Mutational analysis of an antibody Fv against a Pedobacter DUF2007 protein

The target is a DUF2007 domain-containing protein from an unclassified Pedobacter: MKNDSGRLVQVFSGDVWKAKMIESMFLEHDLPCMVKNEHMSSIESPAVSAGGFNAAEVWVAAENAELAGQLVQEFFS

The starting Fv has the sequence: VH: QVQLQESGAEVMKPGASVKISCKATGYTFTRYYIEWMKQRPGGGLEYIGEIKPSDGYTYYNEKFKGKATFTADTSSNTAYMQLSSLTSEDSAVYYCARFGHSYSYWGQGTTLTVSS VL: DIELTQSPATLSVTPGDSVSLSCRASQSVEKFLHWYQQKSHEPPRLLIKYATESASGIPSRFSGSGSGTDFTLSINSVETEDFGMYFCGQRFSSPITFGGGTKLEIK

In silico complex, binder last:
């Protein structure tokens, strides 16, 4: 367990829809990621949060954090 | 190559239910959301909602809660949308789509006609 | 819901003309505005993503501009294959919404 590169780093926190698009972008670059939504349920999606934001996070393996961070930065530029 | 193949046209009575299928080929079905859209005569597009096949996550536009229900069968790479309690207002072309950052792939559309 | 208002409803032009289509959002959608083309009896096709970026395989005569609330799709030197419907759609917040469309037709 400890000898694999299992450490995760958050590279995005924000709206669920933007997290979905970042996930899609990472998939196109063969970059594994984990998306965490505040209300993960098979029945309901999270509501838009106060200020128009749903809590969603995108996490990548630490070894990919630099590339993932650059891609996220380009996504918002 | 990515392809979404929808089921054929349907003619239904008011009050019935219909299930439209969307079979995906050419990509890893479980890794992408399937979105559903409605287009009535006159051209307006409405987003119904989406499903992620890997975990069954769904989102429904409030206008379609109680009307539409999404499911997915990962063994056949097929997404489904069920429309219940049909009325003439449900007559439209329905699209499934796989939206990604760089690409948007749409099924060919399923025409639903609800009439007496 | 974010409303998208497209104008004009119809553009009648001759092949070779250059045109601009307008899309206005009821509130800022930042750059998260996409343009779609739909020909008769076909599903929509993505033309422009994120307001200004051409989708894969789209001819260079199509370009997009704008951000926030005001967006423009430009077509330089319209070709006969370009006639059809054009929709804007926002993916800034749920639910995803679309404009009513602009019909581009031969004069």
């Amino acid at each position: 367990m400890k000898n694999d590169s299992g450490r995760l780093v958050q590279v995005f926190s924000g709206d669920v829809w933007k997290a979905k698009m970042i996930e899609s972008m990472f998939l196109e670059h063969d970059l594994p990621c984990m998306v965490k939504n505040e209300h993960m349920s098979s029945i309901e999606s999270p509501a838009v949060s106060a200020g128009g934001f749903n809590a969603a996070e995108v996490w990548v393996a630490a070894e990919n954090a630099e590339l993932a961070g650059q891609l996220v930065q380009e996504f918002f530029s | 190559q990515v392809q979404l193949q929808e089921s054929g046209a349907e003619v239904m009575k008011p009050g019935a239910s219909v299930k439209i299928s969307c079979k995906a080929t050419g990509y890893t079905f479980t890794r992408y959301y399937i979105e559903w859209m409605k287009q009535r005569p006159g051209g307006g597009l409405e987003y119904i909602g989406e499903i992620k096949p890997s975990d069954g996550y769904t989102y429904y536009n409030e206008k379609f809660k109680g009307k539409a229900t999404f499911t997915a069968d990962t063994s056949s790479n097929t997404a489904y949308m069920q429309l219940s309690s049909l009325t003439s207002e449900d007559s439209a072309v329905y699209y499934c789509a796989r939206f990604g950052h760089s690409y948007s792939y749409w099924g060919q559309g399923t025409t639903l006609t609800v009439s007496s | 819901d974010i409303e998208l208002t497209q104008s004009p409803a119809t553009l009648s032009v001759t092949p070779g003309d250059s045109v601009s289509l307008s899309c206005r959002a009821s509130q800022s959608v930042e750059k998260f505005l996409h343009w779609y083309q739909q020909k008769s009896h076909e599903p929509p096709r993505l033309l422009i993503k994120y307001a200004t970026e051409s989708a894969s395989g789209i001819p260079s005569r199509f370009s997009g501009s704008g951000s926030g609330t005001d967006f423009t799709l430009s077509i330089n030197s319209v070709e006969t294959e370009d006639f059809g419907m054009y929709f804007c759609g926002q993916r800034f917040s749920s639910p995803i919404t679309f404009g009513g469309g602009t019909k581009l037709e031969i004069k």

The site centres on the target's helical residues W17 to E28 and E74 to F76, with D15, N37 and N54 nearby. Binder residues are labelled VH or VL and numbered sequentially along each chain; residues without a chain label belong to the target. All structures and outcomes are computed, not measured. Each variant is compared with the parent sequence, the best design up to that point.

The first variant, VH Y to L at position 59 with VL K to Y at position 31, is expected to weaken the complex greatly. VH Y59 has no steady contact, whereas VL K31, in CDR-L1, hydrogen-bonds to the backbone of F75 and S77 and rests against F76. The variant cannot be placed reliably, perhaps because those bonds are disrupted.

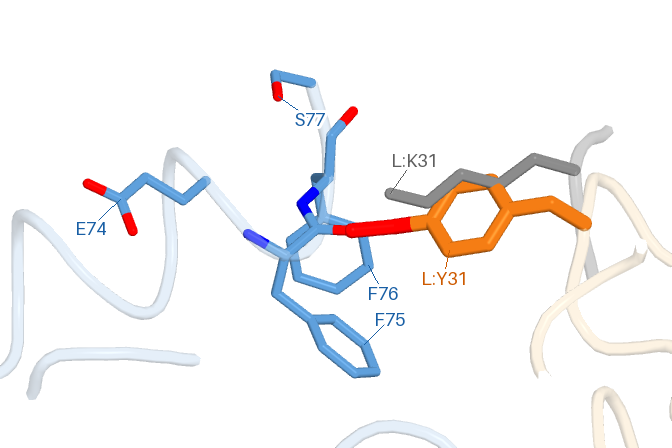
VL K to Y at position 31 near F75, F76 and S77, with the old side chain gray, the new one orange and the target blue. In every panel, a dashed line is a polar contact in that particular model; the description keeps to bonds found in a majority of the models.

For VH E to Y at position 50 with VL K to M at position 31, predicted binding is much weaker. No dependable pose emerges. Both mutations remove a charge, the first from a CDR-H2 salt bridge with K20, and their effects cannot be separated.

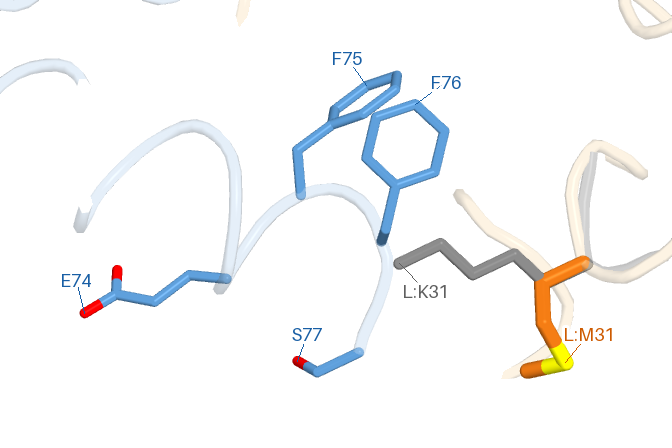
VL K to M at position 31, overlaid on the parent pose near F75, F76 and S77.

VH F to M at position 99 with VL F to Y at position 92 is a predicted upgrade to binding. In CDR-H3, VH M99 only grazes M21, against which phenylalanine packed, while VL Y92 in CDR-L3 keeps the contact with K18. VH H101 gains contact with E28, but the VH E35 salt bridge to K20 and the VL K31 contact with F76 disappear. VL R91 no longer sits close to the like-charged K20, which may explain the gain. Both mutations are carried forward.

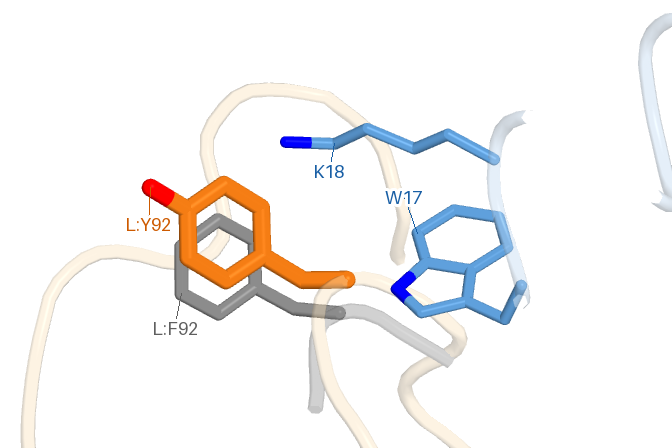
VL F to Y at position 92 beside W17 and K18.

Following VH Y to M at position 32 and VL F to V at position 32, the Fv is predicted to bind far more weakly. The parent's rings lie against L27 (VH Y32) and against K18, F75 and F76 (VL F32). The new pose is uncertain, and valine is probably too short to span the latter group.

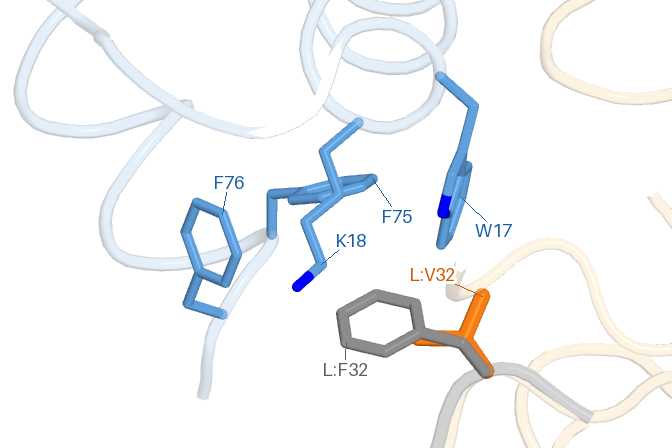
VL F to V at position 32, overlaid on the parent pose near K18, F75 and F76.

A variant combining VH Y to W at position 32, VH K to R at position 52, VL R to K at position 91 and VL S to F at position 94 shows a large computed loss in affinity. The original residues respectively contact L27, pair with E23, lie against M21 and brush W17. Without a credible pose, no single cause can be identified.

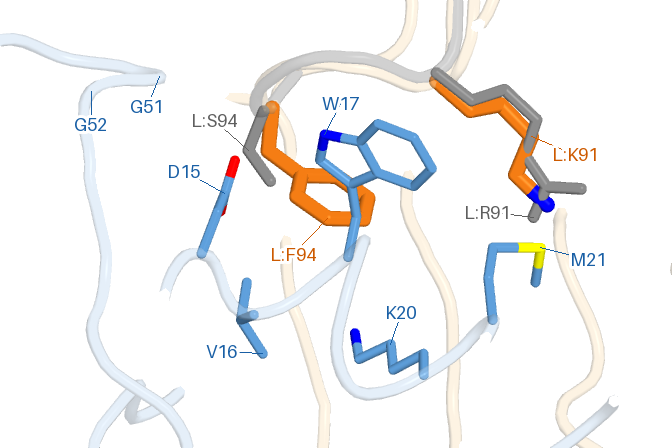
VL S to F at position 94 and R to K at position 91, overlaid on the parent pose near W17, K20 and M21.

It seems from the prediction that VH G to N at position 100 is strongly unfavorable in this parent. The CDR-H3 glycine makes only glancing contact with M21 and S24, and the variant has no well-defined pose. The contacts do not explain the loss.

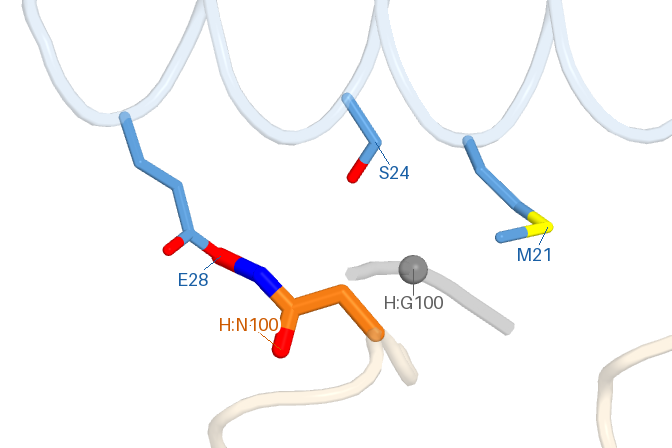
VH G to N at position 100 near M21, S24 and E28.

VH T to L at position 58 is expected to leave the complex about as stable as before. This CDR-H2 position exchanges a marginal contact with S41 for equally marginal ones with H39, M40 and S42, and VL R91 loses contact with M21. The leucine apparently finds little to bury, and it is not retained.

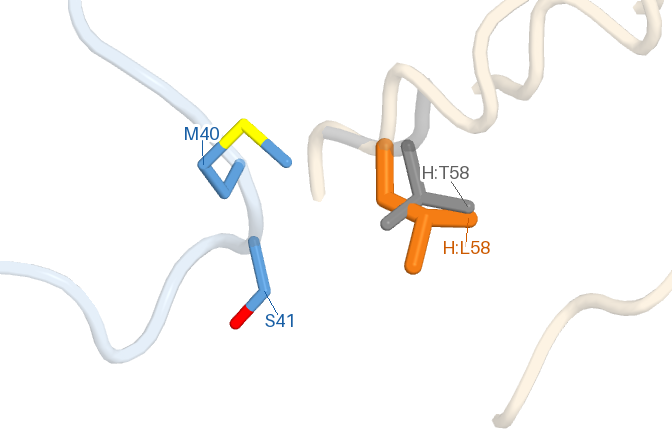
VH T to L at position 58 near M40 and S41.

For VL R to L at position 91, predicted binding is greatly improved. The arginine lay against M21, whereas the leucine packs against W17. VH E35 and VH M99 also gain contact with W17, and the VH E35 salt bridge to K20 returns. A nonpolar side chain probably suits the indole ring and avoids placing positive charge near K20. This variant becomes the parent sequence.

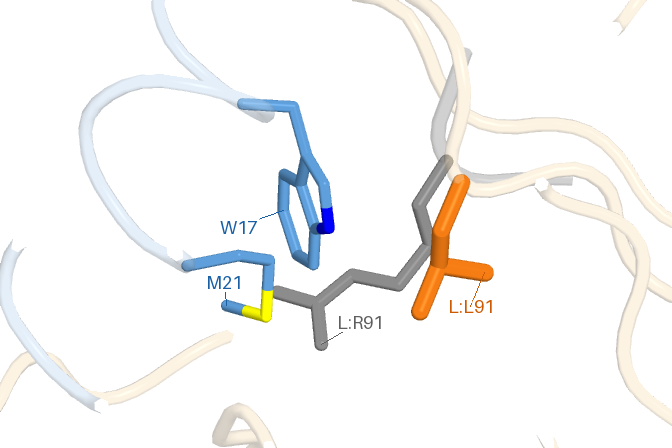
VL R to L at position 91 beside W17 and M21.

VL L to F at position 91 with VL S to A at position 93 is roughly neutral for predicted binding. Phenylalanine meets W17 as leucine does, and alanine, like serine, scarcely reaches D15. Either hydrophobic residue appears to serve at VL position 91, and the parent is kept.

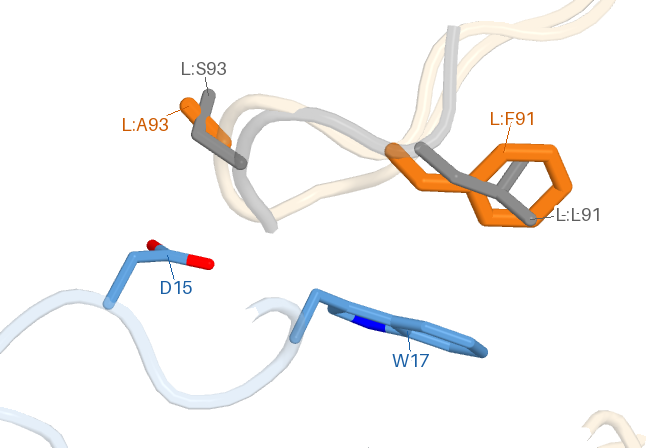
VL L to F at position 91 and S to A at position 93, beside W17 and D15.

Following VH Y to N at position 33 and VL Y to D at position 50, modelled binding is far weaker. In the parent, VH Y33 in CDR-H1 lies along K20 and hydrogen-bonds to E23, while VL Y50 in CDR-L2 rests on F75. The variant's placement is unresolved, and short polar residues probably cannot replace these rings.

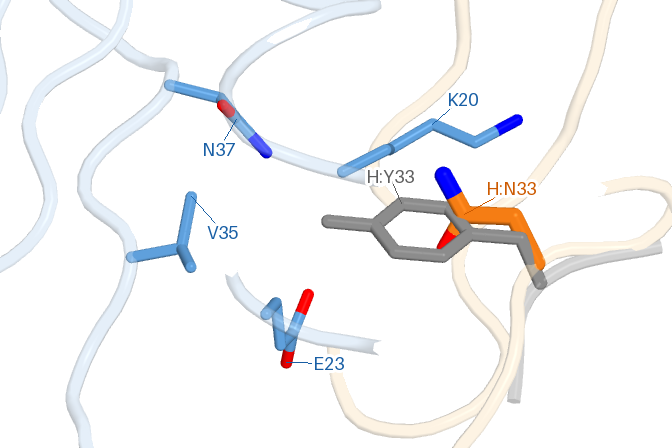
VH Y to N at position 33, overlaid on the parent pose near K20 and E23.

VL Y to M at position 50 gives a computed loss in affinity. Methionine hardly reaches F75, and a new hydrogen bond from framework residue VH Y47 to W17 does not compensate. This single mutation suggests that F75 prefers an aromatic partner.

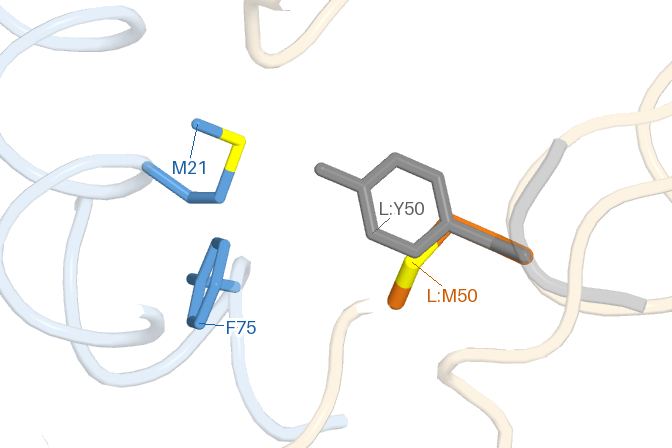
VL Y to M at position 50 near M21 and F75.

VH Y to D at position 33 with VL F to I at position 32 appears highly unfavorable to predicted binding. The aspartate forms a salt bridge with K20 but lacks the tyrosine's bond to E23, and the isoleucine keeps K18 while losing F75 and F76. The pose shifts, and VH K52 loses its salt bridge with E23. The new charge pair evidently does not offset these losses.

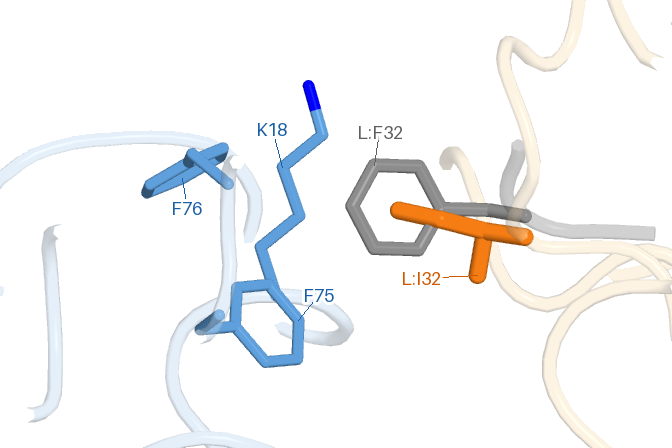
VL F to I at position 32 near K18, F75 and F76.

VH Y to W at position 57 with VL F to V at position 32 is expected to weaken the complex severely. VH Y57 in CDR-H2 contacts N37 and hydrogen-bonds to N54 in the parent. No reliable pose is obtained, as in the earlier variant with VL V32, so the tryptophan's own effect is unknown.

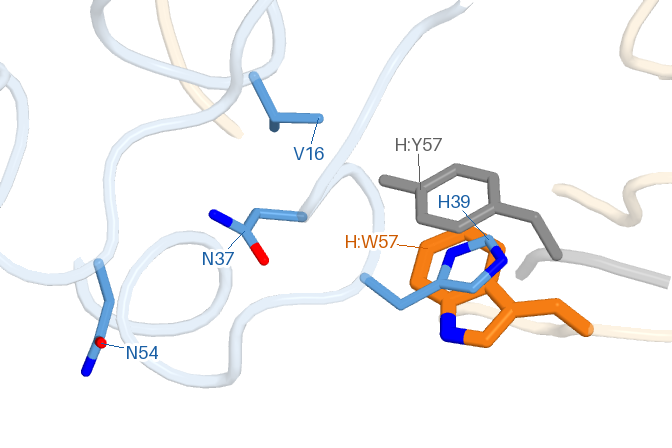
VH Y to W at position 57 near N37, H39 and N54.

For VH K to R at position 52, VH G to N at position 100, VL Y to N at position 92 and VL S to Q at position 94 together, predicted binding is improved. VH R52 trades the E23 salt bridge for a hydrogen bond to N37, and VH N100 settles against S24. VL N92 replaces packing against K18 with a hydrogen bond, and VL E30 gains a salt bridge to the same lysine. VL Q94 keeps the backbone bond to D15 and extends to V16, W17 and N54. All four are carried forward, though none can be credited individually. VH N100 was harmful alone in an earlier parent, so its effect appears to depend on context.

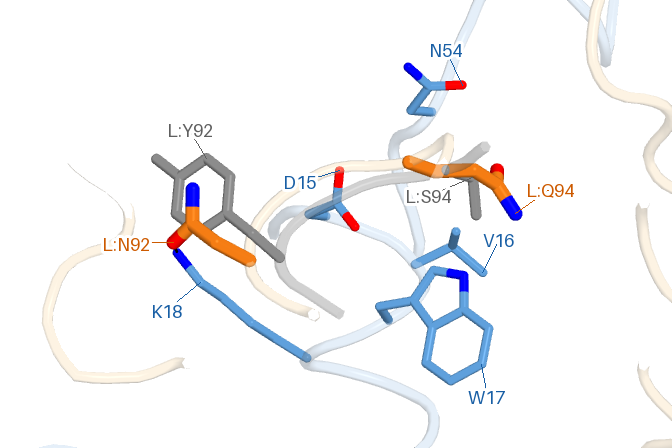
VL S to Q at position 94 and Y to N at position 92, near D15, V16, W17, K18 and N54.

VL F to Y at position 32 with VL Y to D at position 50 is a major predicted downgrade. Both original rings contact F75, and the variant cannot be positioned with confidence. Placing a carboxylate beside that nonpolar surface is a plausible cause, although the added hydroxyl may also contribute.

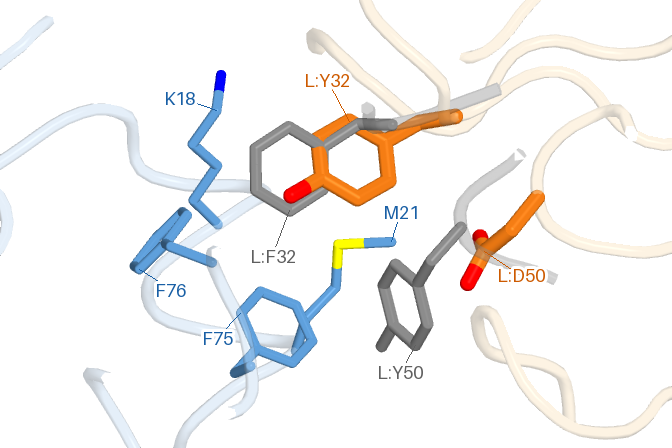
VL F to Y at position 32 and Y to D at position 50, overlaid on the parent pose near K18, F75 and F76.

Following VL K to L at position 31, the Fv is predicted to bind much more weakly. The pose shifts, and leucine holds no steady contact where lysine engaged F75, F76 and S77. The lysine's amino group probably anchors the exposed backbone at this helix end.

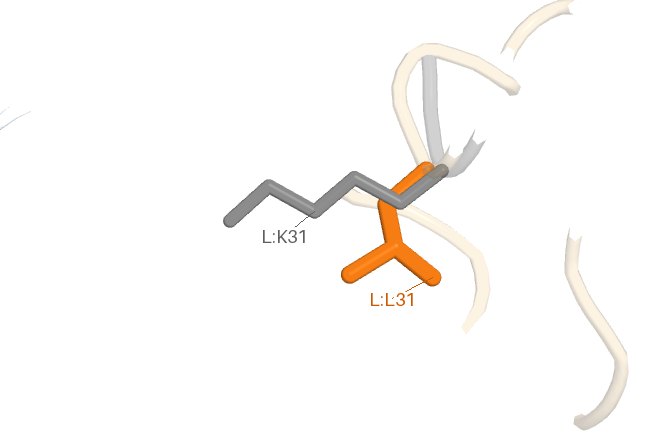
VL K to L at position 31, with the parent overlaid on the new pose and no target residue near enough to draw.

A variant with VH Y to E at position 33, VH R to T at position 52, VH Y to S at position 57 and VL F to I at position 32 shows a large computed loss in affinity. It replaces residues that contact K20, N37 and the K18, F75 and F76 patch, and yields no trustworthy pose. The combined loss of large side chains is a likely cause.

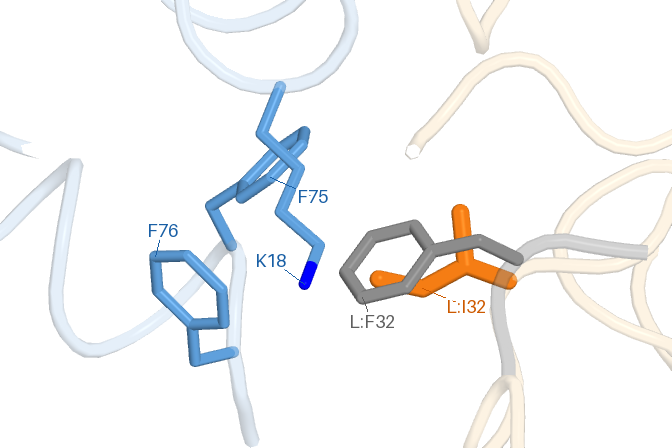
VL F to I at position 32, overlaid on the parent pose near K18, F75 and F76.

The best design carries VH R52, M99 and N100 and VL L91, N92 and Q94. It has a confidently modelled interface and is predicted to bind far better than the starting Fv: VH: QVQLQESGAEVMKPGASVKISCKATGYTFTRYYIEWMKQRPGGGLEYIGEIRPSDGYTYYNEKFKGKATFTADTSSNTAYMQLSSLTSEDSAVYYCARMNHSYSYWGQGTTLTVSS VL: DIELTQSPATLSVTPGDSVSLSCRASQSVEKFLHWYQQKSHEPPRLLIKYATESASGIPSRFSGSGSGTDFTLSINSVETEDFGMYFCGQLNSQPITFGGGTKLEIK

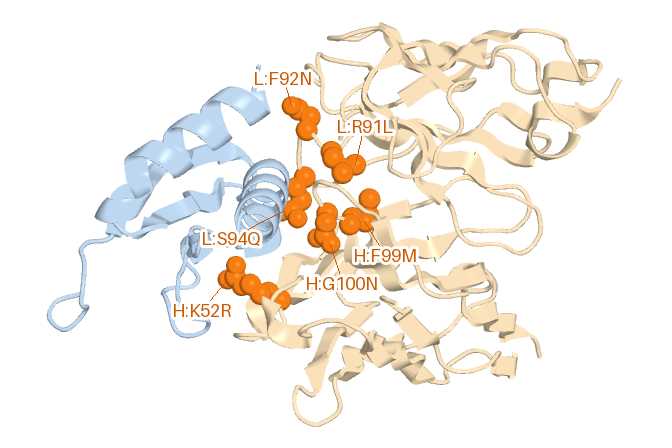
The final complex, with the target pale blue, the binder pale orange and the mutated side chains as orange spheres.

The predictions favor a largely nonpolar enclosure for W17, with leucine or phenylalanine at VL position 91, supported by VH Y47, VH M99 and VL I96. They favor acidic partners for the target's lysines, VH E35 and VH E50 for K20 and VL E30 for K18. The F75 and F76 patch is best served by the rings of VL F32 and VL Y50 and by VL K31 bonding to the backbone. VH H101 and VH S102 hold S24 and E28, while polar groups at VH positions 52 and 57 and VL positions 92 and 94 meet N37, K18 and D15. The predictions disfavor arginine at VL position 91, leucine at VL position 31 and methionine at VL position 50. Replacing VL F32 or VH Y33 is also best avoided, although those positions were only changed alongside others.